# Side-chain replacements in a minibinder against THMIRHAS_13470

The target was the UPF0225 protein THMIRHAS_13470 from Piscirickettsiaceae, possibly a single domain of it: MNEINLCPCNSGKLYVDCCQPLHLNAQNALTAEQLMRSRYCAFVLHDADYLLRTWHPRTRPQTIEFEKNIVWTGLNINGRKQGRKKDQQGWVTFVAHYRVVDLEEPPQTGHLHETSFFSRDSAGHWYYEDGQIK

The starting design was an 86-residue minibinder: MSEDDEEAERLIKELDRLLDKILDNPDDEKTMEKLIEVLNKLRPYLNAATAARFMEKMRAVMKKLRGKNPKIYVIIFFIFMRVRPD

Backbone model:
Amino acid sequence: MNEINLCPCNSGKLYVDCCQPLHLNAQNALTAEQLMRSRYCAFVLHDADYLLRTWHPRTRPQTIEFEKNIVWTGLNINGRKQGRKKDQQGWVTFVAHYRVVDLEEPPQTGHLHETSFFSRDSAGHWYYEDGQIK
Amino acid sequence: MSEDDEEAERLIKELDRLLDKILDNPDDEKTMEKLIEVLNKLRPYLNAATAARFMEKMRAVMKKLRGKNPKIYVIIFFIFMRVRPD
């Protein structure tokens, strides 16, 4: 089983057939879920440029710094509200699994549970706008 | 200072107080619920300046959180992913 080439978003697809085309700007996300999956993979891969350009301008940070002690280890999509191809907004509820590493402590695992809100601009591009930790 | 900056500063002050509390008593579920509530309220008011100021000020606290409450540690970094000052 070729685990190294599977998309980190846990879709079951290869990265090249899942999130990579979005990261390479060869395709735009068609749904809020697709954008959410691609942004999760950008967190895994430390792709700050992708995260910033898919962040709604109203809420976009100026820069992104990744914490080396946090390793993202899995994603489950638990719910959706709107966010389909013809919708103008959407919510995606997910669980992201992590491992917190420390030189002097055993690794600690856990999960982040969030509902993220997404919206489209006038050109139809999906953006991450905000979220609520559960 | 803008109104958003003033609200962010107020919420950050409450966050600081709650972080001291959870470090003293890491299993306090009531404090955990309040921390998550404050962090959720803070998100729409954050900008680069307020986030950078918070992360610089909280450097020692964040190191302690990593060992004592990794869940809050991860949530803070997830929300505050800003370039550190200087």
């Amino acid at each position: 089983m070729n685990e190294i080439n599977l998309c980190p978003c846990n879709s079951g697809k290869l990265y090249v057939d899942c999130c990579q085309p979005l990261h390479l700007n060869a395709q735009n996300a068609l749904t809020a879920e697709q954008l959410m999956r691609s942004r999760y993979c950008a967190f895994v891969l430390h792709d700050a440029d992708y995260l910033l350009r898919t962040w709604h301008p109203r809420t976009r940070p100026q820069t992104i710094e990744f914490e080396k002690n946090i390793v993202w280890t899995g994603l489950n999509i638990n719910g959706r509200k709107q966010g389909r191809k013809k919708d103008q907004q959407g919510w995606v509820t997910f669980v992201a699994h992590y491992r917190v590493v420390d030189l002097e402590e055993p690794p600690q695992t856990g999960h982040l549970h969030e509902t993220s809100f997404f919206s489209r601009d006038s050109a139809g591009h999906w953006y991450y706008e905000d979220g609520q930790i559960k | 200072m803008s109104e958003d900056d003033e609200e962010a500063e107020r919420l950050i002050k409450e966050l600081d107080r709650l972080l001291d509390k959870i470090l003293d008593n890491p299993d306090d579920e009531k404090t955990m619920e309040k921390l998550i509530e404050v962090l959720n309220k803070l998100r729409p008011y954050l900008n680069a300046a307020t986030a950078a100021r918070f992360m610089e000020k909280m450097r020692a606290v964040m190191k302690k959180l990593r060992g004592k409450n990794p869940k809050i540690y991860v949530i803070i970094f997830f929300i505050f992913m800003r370039v550190r000052p200087d």

The binder's fourth helix lay against a largely hydrophobic surface that included the target's Phe43, Ile70, Trp72, Tyr98 and Leu112. Its second helix met the target strand running from Asp130 to Ile133, and its third reached the target's Asn69, Val100, Asp102 and Gln108.

All structures and effects on binding came from computational prediction, not from measurement. Each mutant was compared with the working design, the best one found up to that point.

## 1. Position 40

With glycine in place of Asn40, in the second helix, the mutant was expected to be a weaker binder. Asparagine had rested against the target's Gln132 and Ile133 and hydrogen-bonded to the Ile133 backbone. Glycine made no lasting contact, and its flexibility may also have loosened the helix.

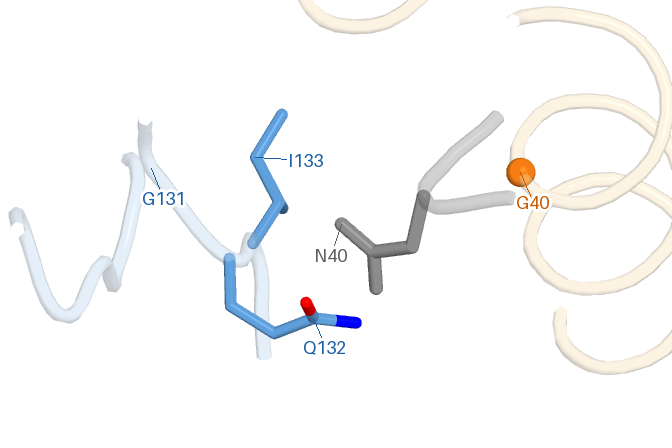
Glycine in place of Asn40 near the target's Gly131, Gln132 and Ile133, with the old side chain gray, the new one orange and target residues blue. Dashes in these pictures mark polar contacts in a single prediction; a bond that most other predictions lack is treated as absent in the text.

## 2. Position 66

Alanine in place of Arg66, in the third helix, was expected to give a much weaker binder. Arginine had lain along the target's Val100 and Asn69, hydrogen-bonded to Asn69 and formed a salt bridge with Asp102. Alanine only grazed Val100, suggesting that length and positive charge mattered here.

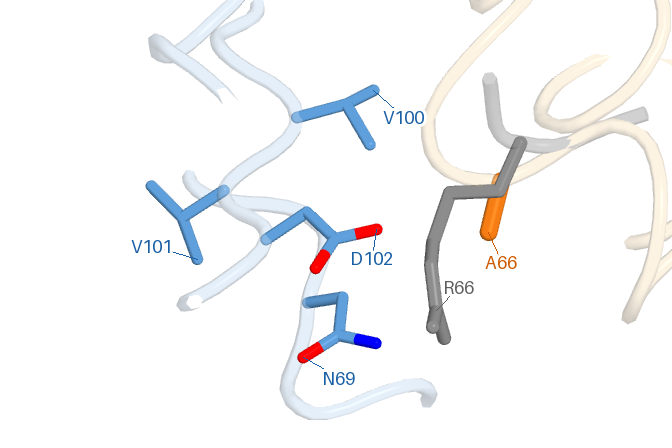
Alanine in place of Arg66, beside the target's Asn69, Val100 and Asp102.

## 3. Position 78

Methionine in place of Phe78, in the fourth helix, was expected to make a stronger binder. The ring had touched the target's Phe43, Leu112, Glu114 and Ile133. Methionine kept Phe43, gave up the others and reached Trp72, while the binder's Ile79 gained contact with Ile133. A flexible nonpolar chain may have fitted between the aromatic residues better than a rigid ring. This mutant became the working design.

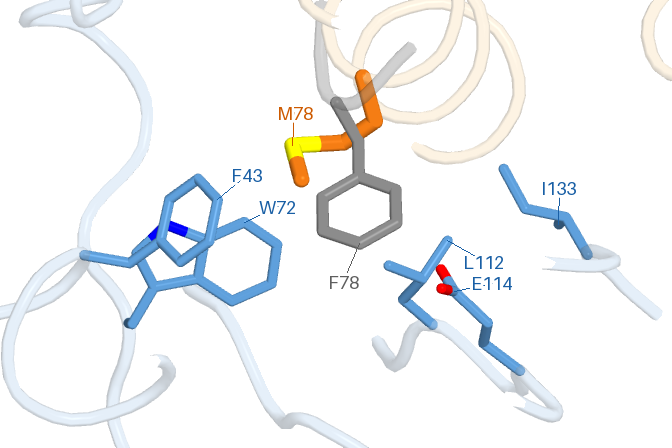
Methionine in place of Phe78, among the target's Phe43, Trp72, Leu112, Glu114 and Ile133.

## 4. Position 66

A much weaker binder was expected with histidine in place of Arg66. Histidine touched the target's Val100 and hydrogen-bonded to Asp102 and the Val101 backbone, but lost Asn69 and the salt bridge. Hydrogen bonds from a shorter, mostly neutral side chain apparently could not substitute for arginine's interactions.

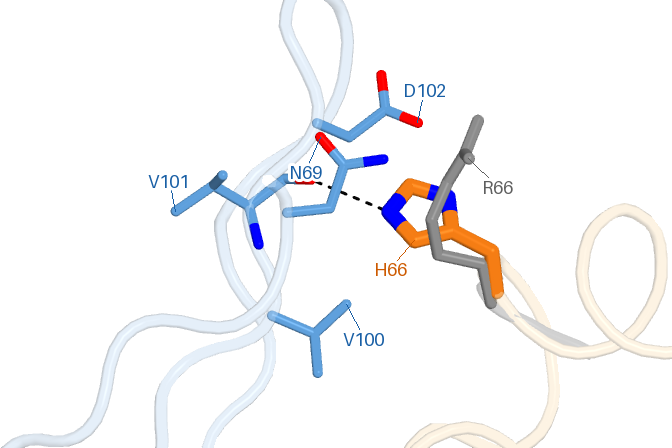
Histidine in place of Arg66, beside the target's Asn69, Val100, Val101 and Asp102.

## 5. Positions 40 and 70

This mutant carried aspartate in place of Asn40 and arginine in place of Pro70, and was expected to be a much weaker binder. Aspartate, which lacks asparagine's hydrogen-bond donor, lost hold of the target's Gln132 and Ile133. In the fourth helix, arginine kept proline's contacts with the target's Val100 and Gln108 and added a hydrogen bond to Gln108, but the binder's Gly67 lost its own. Either replacement could have been responsible.

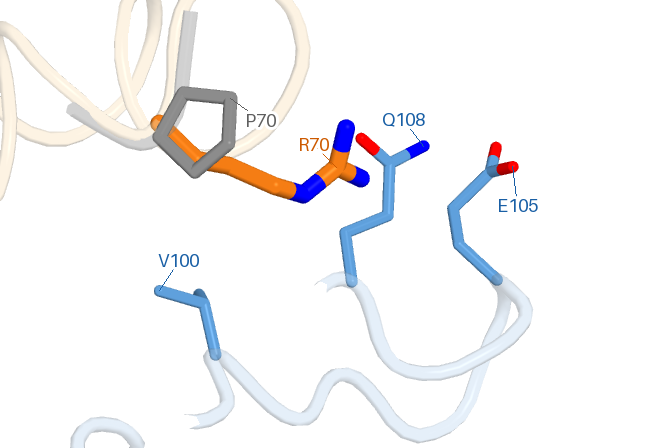
Arginine in place of Pro70, near the target's Val100, Glu105 and Gln108.

## 6. Positions 66 and 78

Proline in place of Arg66, together with lysine in place of Met78, was expected to yield a much weaker binder. Position 66 exchanged its former contacts for a backbone hydrogen bond to the target's Gln108. Lysine left the target's Phe43 and Trp72 to pair with Glu114. The new salt bridge presumably could not repay the combined losses.

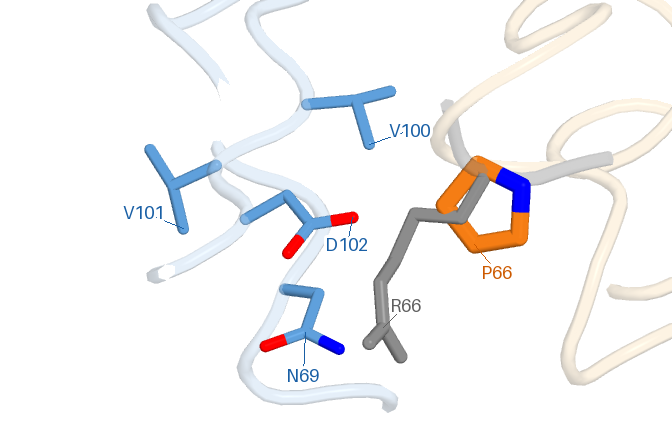
Proline in place of Arg66, beside the target's Asn69, Val100 and Asp102.

## 7. Positions 77 and 84

With glycine in place of Phe77 and glutamine in place of Arg84, a weaker binder was expected. Phe77, in the fourth helix, had covered the target's Glu67 and Ile70, whereas glycine merely brushed Glu67. In the binder's tail, position 84 shifted from the target's Thr59 to Glu65. Loss of the ring was a plausible cause, though it was not tested alone.

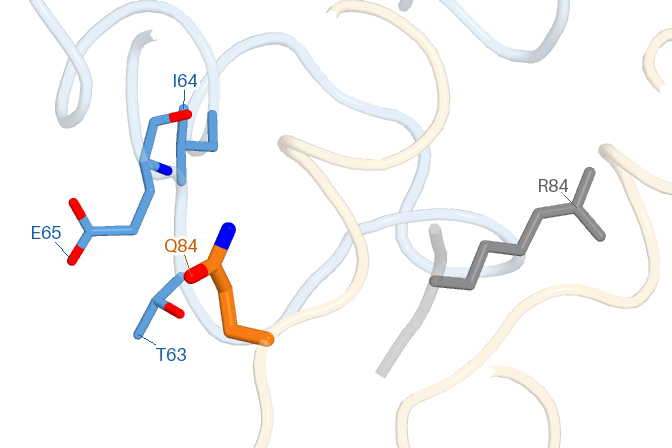
Glutamine in place of Arg84 near the target's Thr63, Ile64 and Glu65, with the old binder laid onto the new pose.

## 8. Positions 66 and 70

The mutant with tyrosine in place of Arg66 and aspartate in place of Pro70 was expected to be a much weaker binder. Tyrosine still lay against the target's Asn69, Val100 and Asp102 and hydrogen-bonded to the Val101 backbone, but could form no salt bridge. Aspartate kept Val100 and lost Gln108. Together they made the binder more negative beside an acidic target loop, which was probably unfavorable.

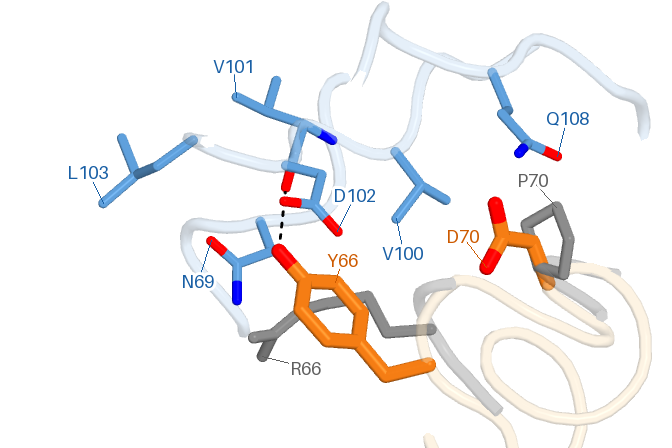
Tyrosine in place of Arg66 and aspartate in place of Pro70, near the target's Asn69, Val100, Asp102 and Gln108.

## 9. Position 71

Tyrosine in place of Lys71, in the fourth helix, was expected to produce a weaker binder. Lysine had only skimmed the target's Tyr98 and His111. Tyrosine hydrogen-bonded to the backbone of the target's Lys134, but the binder's Asn40 lost Gln132 and Ile133. The ring may have disturbed that end of the target.

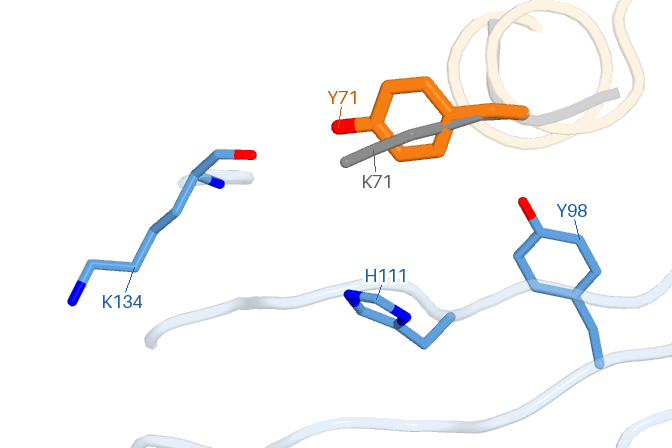
Tyrosine in place of Lys71, near the target's Tyr98, His111 and Lys134.

## 10. Position 73

A much weaker binder was expected from methionine in place of Tyr73, in the fourth helix. Both side chains touched the target's Glu67, Ile70 and Val100, but methionine lacked the hydrogen bond to Glu67. The binder's Arg66 also lost its Asn69 hydrogen bond and Val100 contact. Either the hydroxyl or the ring might have been important.

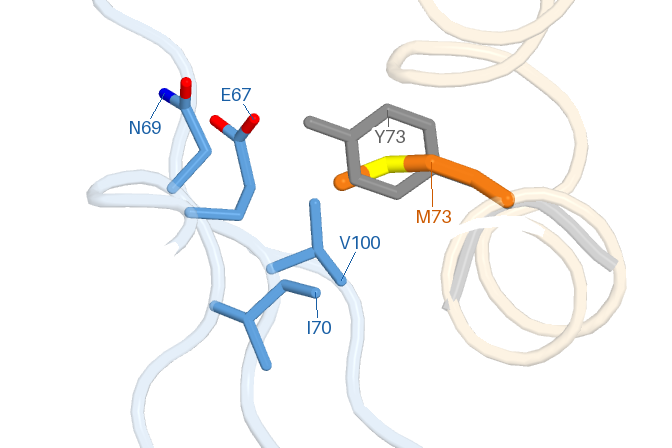
Methionine in place of Tyr73, beside the target's Glu67, Ile70 and Val100.

## 11. Position 73

With phenylalanine in place of Tyr73, the mutant was expected to be about as strong a binder as the working design. It too kept the target's Glu67, Ile70 and Val100 without the hydrogen bond. Comparison with methionine therefore pointed to the aromatic ring as the important feature. Tyrosine was retained.

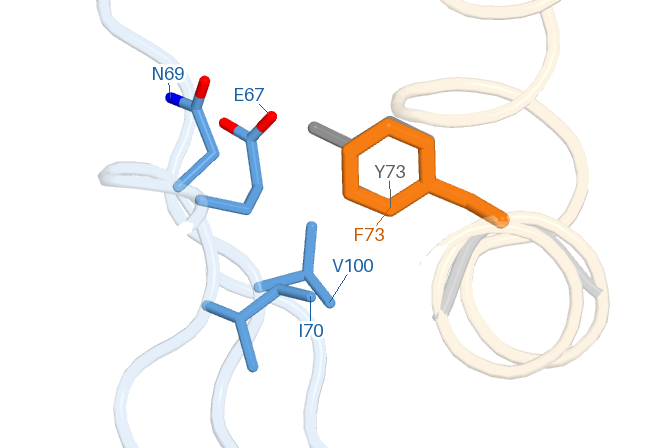
Phenylalanine in place of Tyr73, beside the target's Glu67, Ile70 and Val100.

## 12. Position 70

Glutamine in place of Pro70 was expected to make a much weaker binder. It touched the target's Val100 and Gln108 as proline had, so its own contacts did not explain the result, although the binder's Arg66 and Asn40 lost some packing. Proline's rigid ring may have fixed the start of the fourth helix, a role that arginine and aspartate could not have filled either.

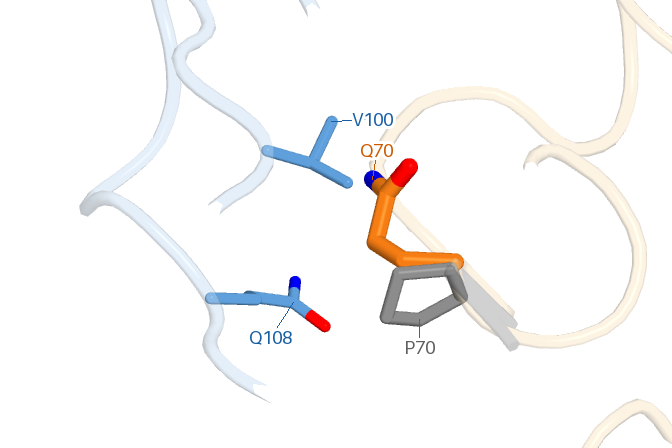
Glutamine in place of Pro70, against the target's Val100 and Gln108.

## 13. Position 79

An equally strong binder, or nearly so, was expected with glutamine in place of Ile79. Both side chains leaned from the fourth helix onto the target's Ile133, suggesting that this contact tolerated a polar residue. Isoleucine stayed.

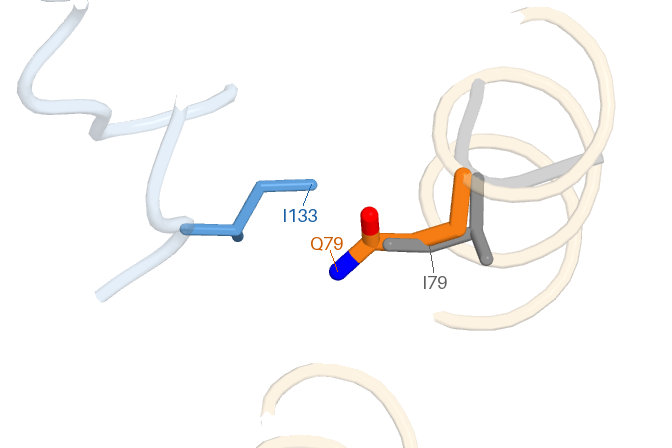
Glutamine in place of Ile79, against the target's Ile133.

## 14. Positions 67 and 71

Combining histidine in place of Gly67 with tyrosine in place of Lys71 was expected to give a weaker binder. Histidine kept the backbone hydrogen bond to the target's Gln108, touched Glu105 and hydrogen-bonded to Asp102. Tyrosine made only glancing contacts. Since tyrosine alone had already been unfavorable, histidine's own effect remained uncertain.

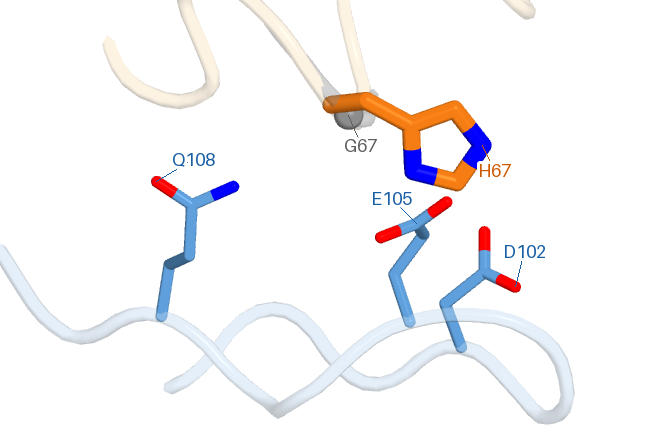
Histidine in place of Gly67, near the target's Asp102, Glu105 and Gln108.

## 15. Positions 66 and 82

With alanine in place of Arg66 and glutamine in place of Arg82, the mutant was expected to be a weaker binder. Alanine again lost the salt bridge to the target's Asp102. In the fourth helix, glutamine stayed against the target's Trp55 but lacked arginine's salt bridge to Glu114 and hydrogen bond to Tyr128. The setback was milder than for alanine alone in the starting design, which these contacts did not explain.

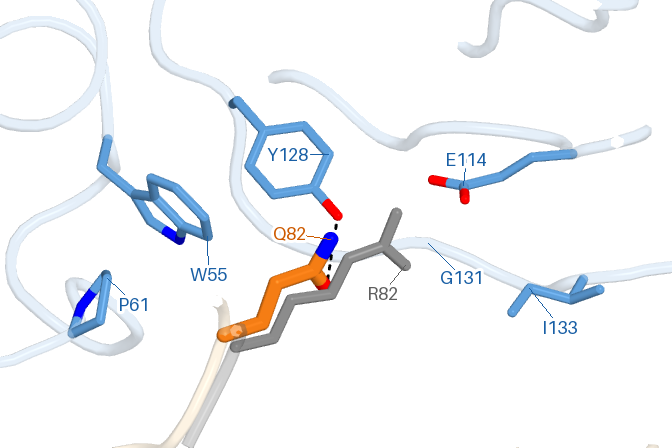
Glutamine in place of Arg82, near the target's Trp55, Glu114 and Tyr128.

## 16. Positions 43 and 77

Lysine in place of Arg43, together with tyrosine in place of Phe77, was expected to give a stronger binder. Lysine, in the second helix, preserved the salt bridge to the target's Asp130 and added a hydrogen bond to the Gly131 backbone. Tyrosine kept contact with the target's Glu67 and Ile70, reached Phe66, and hydrogen-bonded to the backbone of Glu65 and Glu67. Either replacement could have supplied the gain, and both were carried forward.

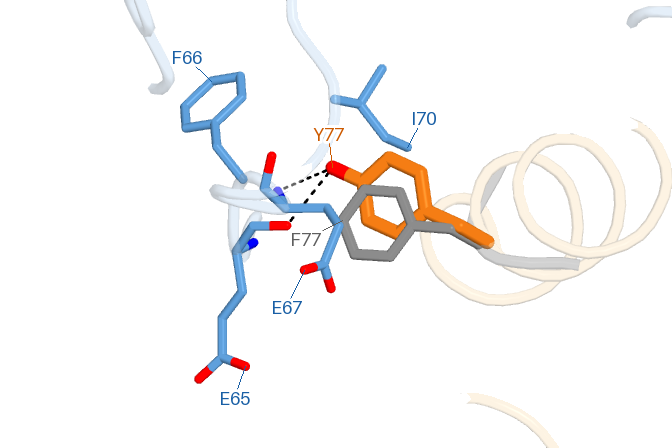
Tyrosine in place of Phe77, beside the target's Glu65, Phe66, Glu67 and Ile70.

## The resulting design

The best design overall differed from the start by Lys43, Tyr77 and Met78. It had a confidently predicted interface and was expected to be a stronger binder than the starting design.

Its sequence was: MSEDDEEAERLIKELDRLLDKILDNPDDEKTMEKLIEVLNKLKPYLNAATAARFMEKMRAVMKKLRGKNPKIYVIIYMIFMRVRPD

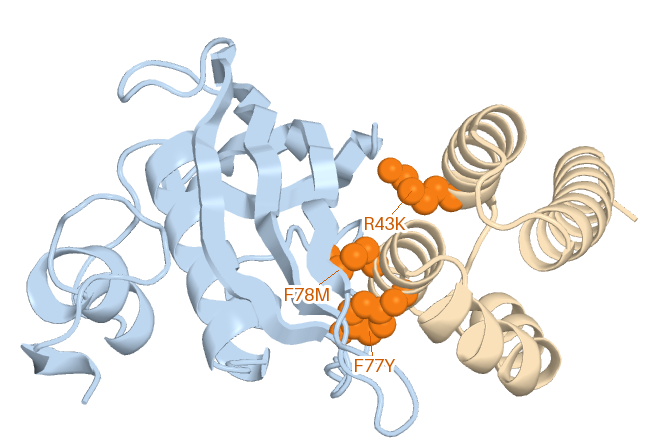
The final complex, with the target pale blue, the binder pale orange and the side chains that differ from the start as orange spheres.

## What the target wants from a binder

The predictions favored a hydrophobic fourth helix flanked by polar anchors. Along that helix, they favored proline at 70 against the target's Val100 and Gln108, an aromatic ring at 73 over its Ile70 and Val100, and flexible methionine at 78 against its Phe43 and Trp72.

On the flanks, they favored arginine at 66, paired with the target's Asp102, and asparagine at 40, bonded to its Ile133 backbone. Lysine at 43, facing the target's Asp130, and tyrosine at 77, bonded to its loop backbone, were favored as a pair. Binder position 79 tolerated glutamine.

The predictions argued most strongly against removing Arg66, replacing Pro70 or losing the ring at 73, and also against glycine at 40 and tyrosine at 71. New hydrogen bonds alone were a poor guide, since several mutants gained them and were still expected to be weaker binders.